# Antibody substitutions against a heme-binding protein from Marinobacter nauticus

Target sequence: MQLVQAAVAKAEALDLKIAVSLASPSGEVVAFVKMHGALLVSVEMSEIKARSAAGLGIDAEVTEKMLDSFPLRVRDGLLRTKSVCLVRGGLPIFYKGALVGGMGVSGGTEEQDLECARESLCSVPDFSTRPI

Starting antibody Fv, with heavy chain (HC) and light chain (LC) each numbered sequentially: VH: DVQLQESGPSLVKPSQTLSLTCSVTGDSVTSGYLSWIRKFPGNRLEYMGYVYRSFYIDYNPSLKSRISITRDTSKNQYYLDLNSVTTEDTATYYCANRGFRYWGQGTLVTVSA VL: DIVLTQSPATLSVTPGNSVSLSCRASQSISRELHWYQQKSHESPRLLIKYASHRLSGIPSRFRGRGRGTRFRLSINSVETEDFGMYFCQQGYSEPFTFGGGTKLEIK

Predicted complex (target, then binder):
Amino acid sequence: MQLVQAAVAKAEALDLKIAVSLASPSGEVVAFVKMHGALLVSVEMSEIKARSAAGLGIDAEVTEKMLDSFPLRVRDGLLRTKSVCLVRGGLPIFYKGALVGGMGVSGGTEEQDLECARESLCSVPDFSTRPI
Amino acid sequence: DVQLQESGPSLVKPSQTLSLTCSVTGDSVTSGYLSWIRKFPGNRLEYMGYVYRSFYIDYNPSLKSRISITRDTSKNQYYLDLNSVTTEDTATYYCANRGFRYWGQGTLVTVSA
Amino acid sequence: DIVLTQSPATLSVTPGNSVSLSCRASQSISRELHWYQQKSHESPRLLIKYASHRLSGIPSRFRGRGRGTRFRLSINSVETEDFGMYFCQQGYSEPFTFGGGTKLEIK
Repeated sequence: MQLVQAAVAKAEALDLKIAVSLASPSGEVVAFVKMHGALLVSVEMSEIKARSAAGLGIDAEVTEKMLDSFPLRVRDGLLRTKSVCLVRGGLPIFYKGALVGGMGVSGGTEEQDLECARESLCSVPDFSTRPI
Repeated sequence: DVQLQESGPSLVKPSQTLSLTCSVTGDSVTSGYLSWIRKFPGNRLEYMGYVYRSFYIDYNPSLKSRISITRDTSKNQYYLDLNSVTTEDTATYYCANRGFRYWGQGTLVTVSA
Repeated sequence: DIVLTQSPATLSVTPGNSVSLSCRASQSISRELHWYQQKSHESPRLLIKYASHRLSGIPSRFRGRGRGTRFRLSINSVETEDFGMYFCQQGYSEPFTFGGGTKLEIK
């Protein structure tokens, strides 16, 4: 729960109302917070972002580059699922070098959402966005 | 513990392909980021590229037309090929995994006629 | 490409004194800055990840601070084993980049 608290603290510093989801590598949401005033669409997007990062172990930018190498039919098929997301704001969660899930933040611009997620993962000991 | 070891020729002629092997112990080449970095004379470090699992590769744009990073999971090794080398490619080459957490000891490759 | 500018290029210090090394990024990189030490004839060694998180086995005299574009590495009471090159590296976006280094040498 330190990760969720850190993301919310950053959102408060940015004067944002966000939803934050943590997903396991199997895609289950294991933690969720919606700030008062956050939009309903932010709830669903935070979950989708978290699931994508957890399942692939990479962020949306790298996911987009990977999908650009696929035939359009395959790319479109994957993007129609709720397990692959190209909207920024999701980051993989590594704990002591092992992928343990993904974090999804929604409620601001893509840059703001990503900043909340990065601040959380980069500020809490033993957690990281890469397997280091 | 994780250990990486570079191997390959120490001298390569201009216009040839520089080929290096990274042997990994204590971790799998399938576990994540496998990277190559080089250090030029004068202490400048340059990220060359990485491979992520089986499905994504990133190359530094400065090298994109000449570089190839591949892996062999059965040997737990990954490889660097740098085509059309010049004397400006003389450097100490390092492999690294888990991002840049664990580094090999480095191998000096000199490009000279 | 994100440019990392390290200063000073060389620091001469008497063992026992404290120093501070600077790394500045050309754009915000959040806290995704990592510090490495490289002694002569050795590979780079990761000291601090995510601006301030010291790796296990790194002496507490090493401290990292910063976020955004400005980062510092402090070494309190420098010991003779600390002399060598120090590099910062951004992990924010590809291509990953390194600073030009700061050489820490005996005065």

All structures and changes in binding described here are computed predictions, not measurements.

## Around the target's C-terminal tail

Problem: HC Y33 hydrogen-bonds to target R130 and rests on P131, while HC F55 lies against target M66. What follows from Y to A at position 33 and F to W at position 55?

Solution: Predicted affinity decreases. A33 still touches P131 but loses the bond to R130. W55 adds contact with target L56, while HC Y52 loses its bonds to the target backbone. Either the missing ring or the bulkier one could be responsible.

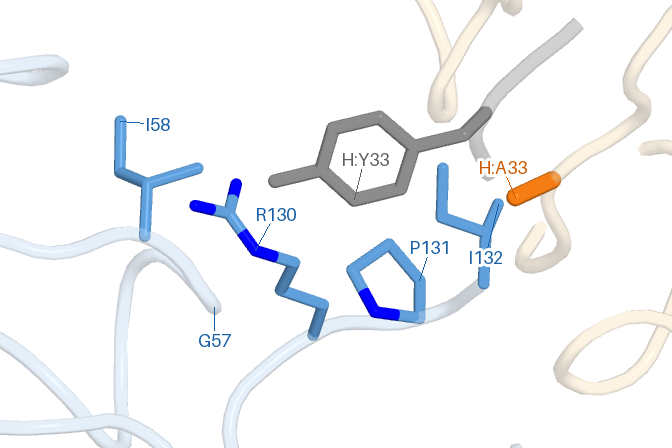
HC Y to A at position 33 near target R130 and P131, with the old side chain gray, the new one orange and target residues blue. Dashes in these pictures mark polar contacts in a single prediction; some don't hold up in repeat predictions, and the text doesn't count them.

Problem: LC E32 forms a salt bridge with target R118, and LC K49 bonds to the backbone of target I132. How does a variant fare with E to Y at position 32 and K to L at position 49?

Solution: Predicted affinity is about the same, so the starting design stays. Y32 bonds to the R118 backbone and lies against target R118, C122 and T129, while L49 keeps only nonpolar contact with I132. Added packing may offset the lost polar interactions.

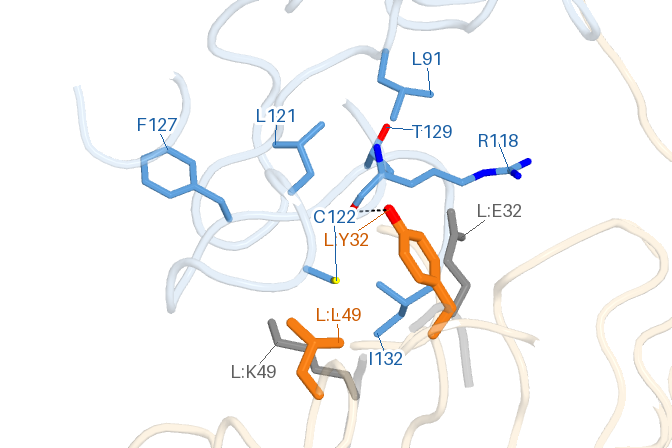
LC E to Y at position 32 and K to L at position 49, with target R118, C122 and I132.

Problem: HC F55 contacts target M66, HC R98 grazes target K96, G97, P131 and I132, and LC E32 pairs with target R118. What about HC F to W at position 55, HC R to A at position 98 and LC E to D at position 32?

Solution: The variant is inferior by the score. W55 stays on M66 and A98 touches P131, but D32 loses the salt bridge. Aspartate has the same charge as glutamate yet is probably too short, although the other substitutions may also contribute.

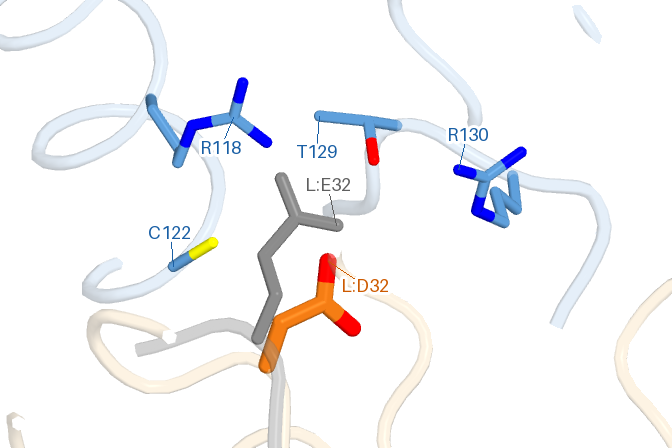
LC E to D at position 32, near target R118 and T129.

Problem: HC Y33 bonds to target R130, HC G99 hardly reaches target I132, and LC Y50 bonds to target T129 amid C122, S128 and I132. What comes of HC Y to F at position 33, HC G to F at position 99 and LC Y to H at position 50?

Solution: Predicted affinity increases, and all three substitutions carry forward. F99 covers target R130, P131 and I132, F33 keeps P131, and H50 bonds to S128 instead of T129. A ring filling the space beside glycine is a plausible cause, though its effect is not isolated.

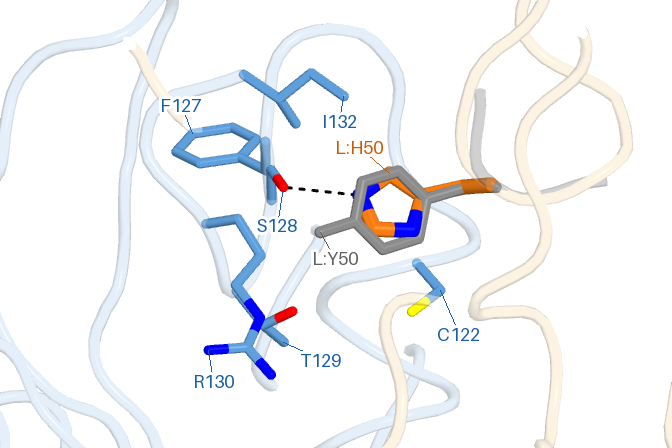
LC Y to H at position 50, beside target C122, S128 and T129.

## The second HC loop and its neighbours

Problem: HC Y52 bonds to the backbone of target L56 and rests on I58, and HC F55 meets target M66. What happens with Y to L at position 52 and F to Y at position 55?

Solution: The variant is level with the best design so far and is not kept. L52 makes little contact, but Y55 bonds to the L56 backbone while staying on M66. One position appears to take over the other's hydrogen bond.

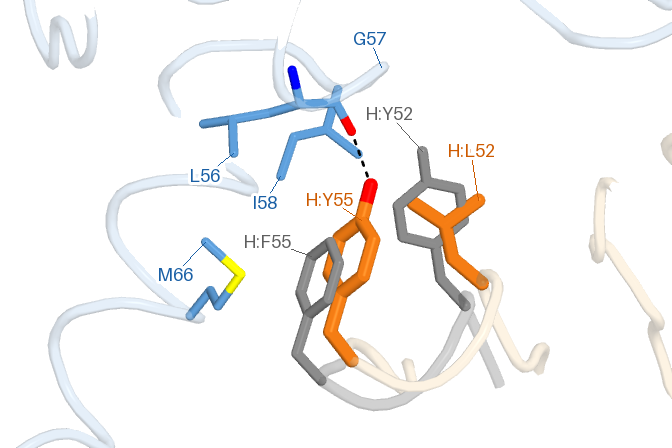
HC Y to L at position 52 and F to Y at position 55, with target L56, I58 and M66.

Problem: HC Y56 lies across target V62, K65 and M66, and LC K49 bonds to target I132. What is the effect of HC Y to F at position 56 with LC K to Y at position 49?

Solution: Predicted affinity hardly moves, and neither substitution is retained. F56 keeps the same contacts, suggesting that the hydroxyl is dispensable. Y49 still touches I132 and bonds to the backbone of target D126 instead.

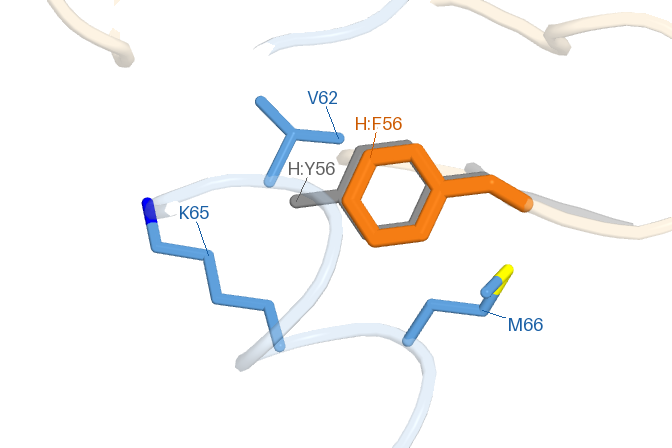
HC Y to F at position 56, against target V62, K65 and M66.

Problem: HC F55 rests on target M66, and LC R31 forms a salt bridge with target E119. Where do HC F to S at position 55 and LC R to Y at position 31 lead?

Solution: Predicted affinity decreases. S55 scarcely reaches M66, and Y31 touches target E119 and C122 without pairing charges. The loss of nonpolar cover, of the salt bridge, or of both may explain this.

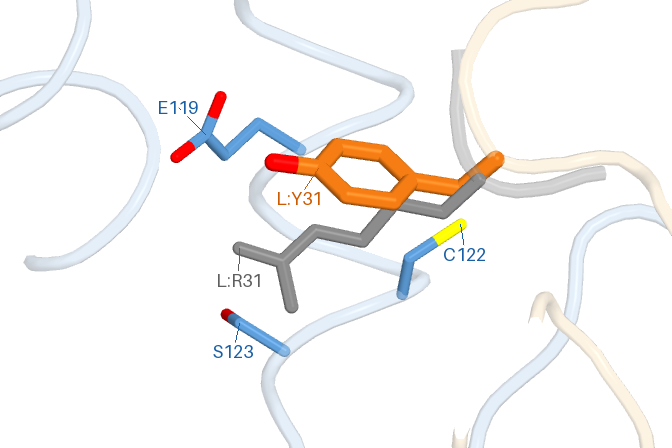
LC R to Y at position 31, near target E119 and C122.

Problem: HC Y52 bonds to target L56, and LC Y92 leans on target R118. What if both lose their hydroxyls, through Y to F at HC position 52 and at LC position 92?

Solution: The variant ties with the best design so far, which stays. F52 lies against target G57 and I58, and F92 keeps R118 while its backbone bonds to target R130. HC R53 now bonds to the L56 backbone, perhaps compensating for the missing hydroxyl.

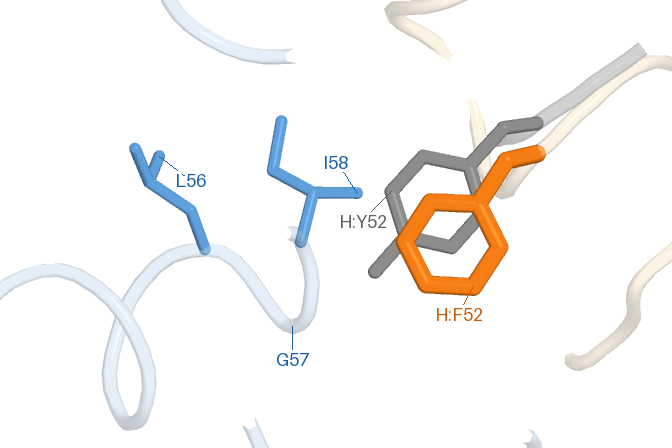
HC Y to F at position 52, with target L56, G57 and I58.

Problem: HC Y52 contacts target L56 and I58, while HC R98 brushes target G97, P131 and I132. How do Y to R at position 52 and R to Y at position 98 compare?

Solution: By the score, this variant is inferior. R52 bonds to the backbones of L56 and G57 and keeps I58, while Y98 rests on G97. LC E94 loses a salt bridge to target K65, but so it does in the tied variants, leaving no clear explanation in the contacts.

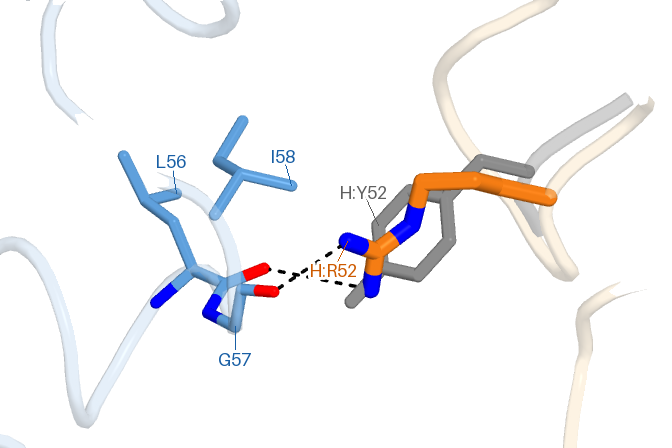
HC Y to R at position 52, beside target L56, G57 and I58.

Problem: HC F33 sits on target P131, and HC Y52 contacts target L56 and I58. What results from F to I at position 33 and Y to E at position 52?

Solution: Predicted affinity decreases sharply. I33 keeps P131, but E52 loses the L56 bond and only skims target G57 and I58. HC Y56 also loses target K65 and M66. A carboxylate probably suits nonpolar surface and backbone carbonyls poorly, though the lost ring at position 33 may matter too.

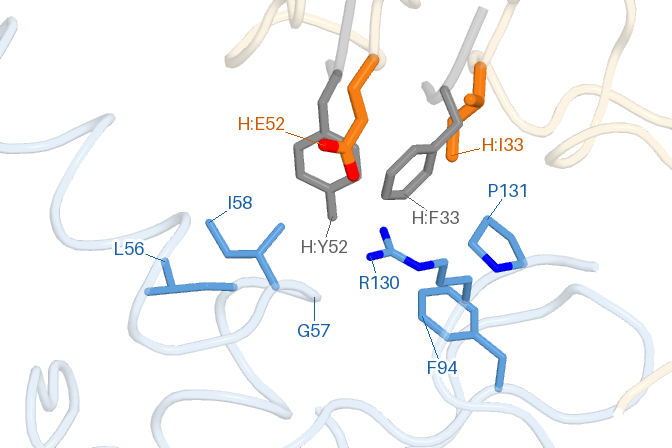
HC Y to E at position 52 and F to I at position 33, with target L56, I58 and P131.

## The LC loops and nearby HC positions

Problem: HC S54 has no lasting target contact, and LC S30 touches target R118. What do HC S to N at position 54 and LC S to Q at position 30 bring?

Solution: The variant is superior by the score and becomes the best design so far. N54 remains out of contact, while Q30 bonds to target R118 and the E115 backbone. Glutamine's longer reach toward this helix is the likelier cause, though N54 could act indirectly.

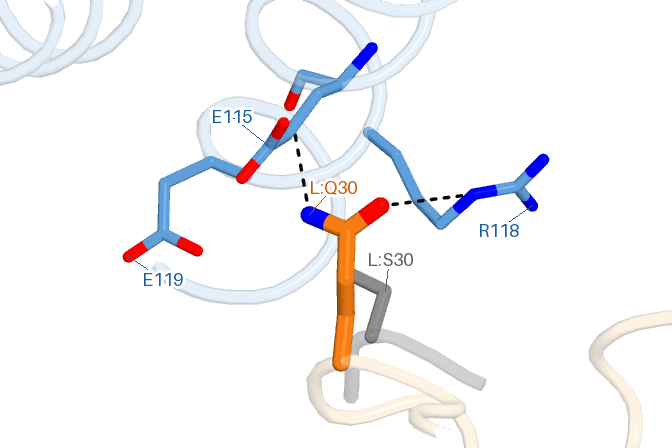
LC S to Q at position 30, near target E115 and R118.

Problem: HC Y50 grazes target V62, and HC R98 lightly touches target K96, G97, P131 and I132. What follows from Y to W at position 50 and R to D at position 98?

Solution: Predicted affinity decreases. W50 settles on V62 and D98 on P131, but LC Q30 and LC H50 lose bonds to target R118 and S128. Every variant replacing R98 has fared worse, hinting that it matters, although it never changes alone.

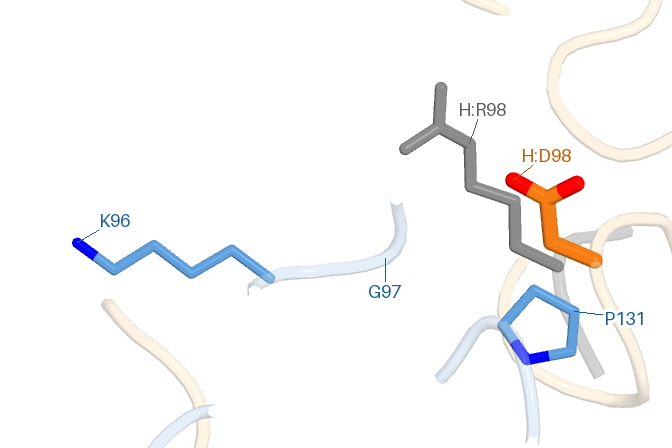
HC R to D at position 98, with target K96, G97 and P131.

Problem: LC H53 touches target S123, and the backbone of LC G91 bonds to target R130. What is the result of H to L at position 53 and G to S at position 91?

Solution: This variant is inferior by the score. L53 loses S123 and only brushes target C122, V124 and P125, while S91 keeps the backbone bond. Leucine may suit this polar spot less well, or serine may crowd its loop.

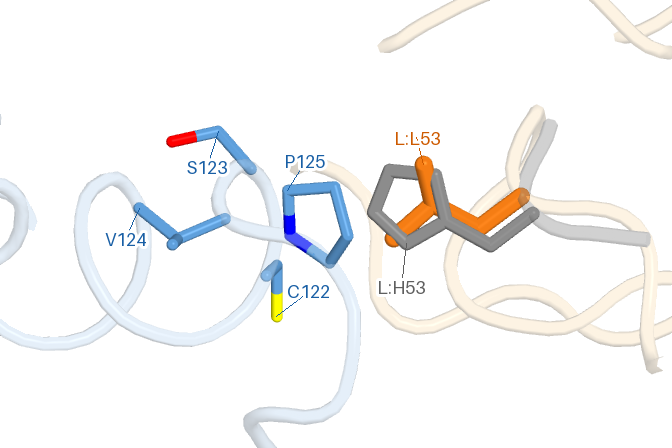
LC H to L at position 53, near target C122, S123, V124 and P125.

Problem: HC L34 has no steady target contact, and LC H50 touches target C122 and bonds to S128. What about HC L to W at position 34, with LC H to Y restoring the original residue at position 50?

Solution: Predicted affinity increases, and both substitutions are kept. Y50 regains target I132 and bonds to T129 and the R130 backbone, probably because it reaches farther than histidine. W34 makes no steady contact but may reposition its loop, since HC F33 now touches target I58.

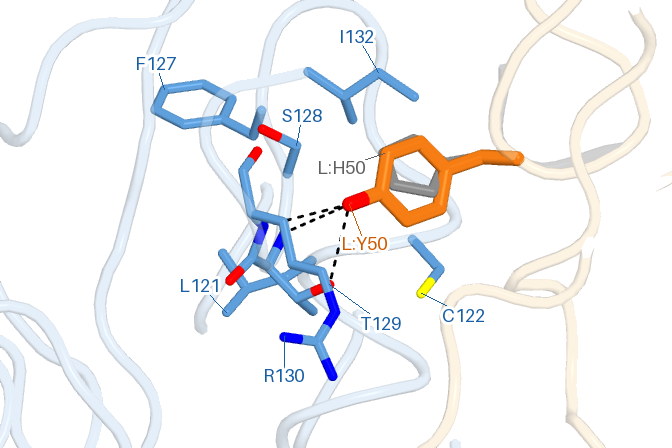
LC H to Y at position 50, among target C122, T129, R130 and I132.

## The whole interface

This last variant is the best overall, with predicted affinity far above the start. It carries the new residues HC F33, W34, N54 and F99, and LC Q30.

Final sequence: VH: DVQLQESGPSLVKPSQTLSLTCSVTGDSVTSGFWSWIRKFPGNRLEYMGYVYRNFYIDYNPSLKSRISITRDTSKNQYYLDLNSVTTEDTATYYCANRFFRYWGQGTLVTVSA VL: DIVLTQSPATLSVTPGNSVSLSCRASQSIQRELHWYQQKSHESPRLLIKYASHRLSGIPSRFRGRGRGTRFRLSINSVETEDFGMYFCQQGYSEPFTFGGGTKLEIK

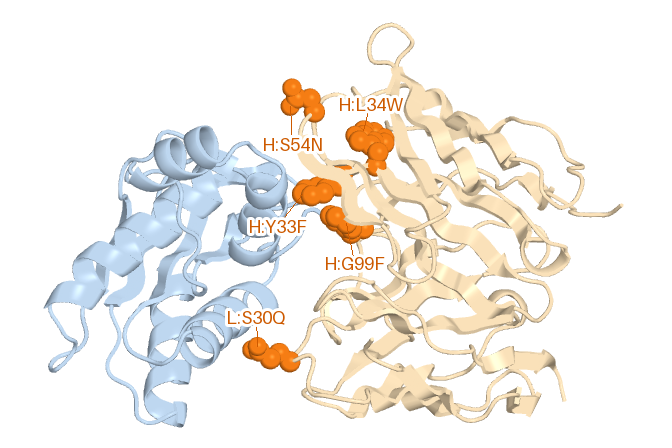
The final complex, with the target pale blue, the binder pale orange and side chains that differ from the start as orange spheres.

At the target's tail, T129 to I132, the predictions favor aromatic rings at HC positions 33 and 99 and a hydrogen-bonding tyrosine at LC position 50. Target R130 is also held by LC E32, LC E94 and the backbone at LC positions 91 and 92.

Along the target helix from E115 to C122, they favor long polar or charged side chains: LC Q30, R31 and E32. Over target I58, V62 and M66, they favor phenylalanine or tyrosine at HC positions 52, 55 and 56, with a hydrogen-bond donor for the L56 backbone.

The predictions disfavor variants with charge at HC position 52, alanine or isoleucine at HC position 33, serine or tryptophan at HC position 55, aspartate at LC position 32, or a replacement for HC R98. Because substitutions always come in combination, each single-position preference remains an inference.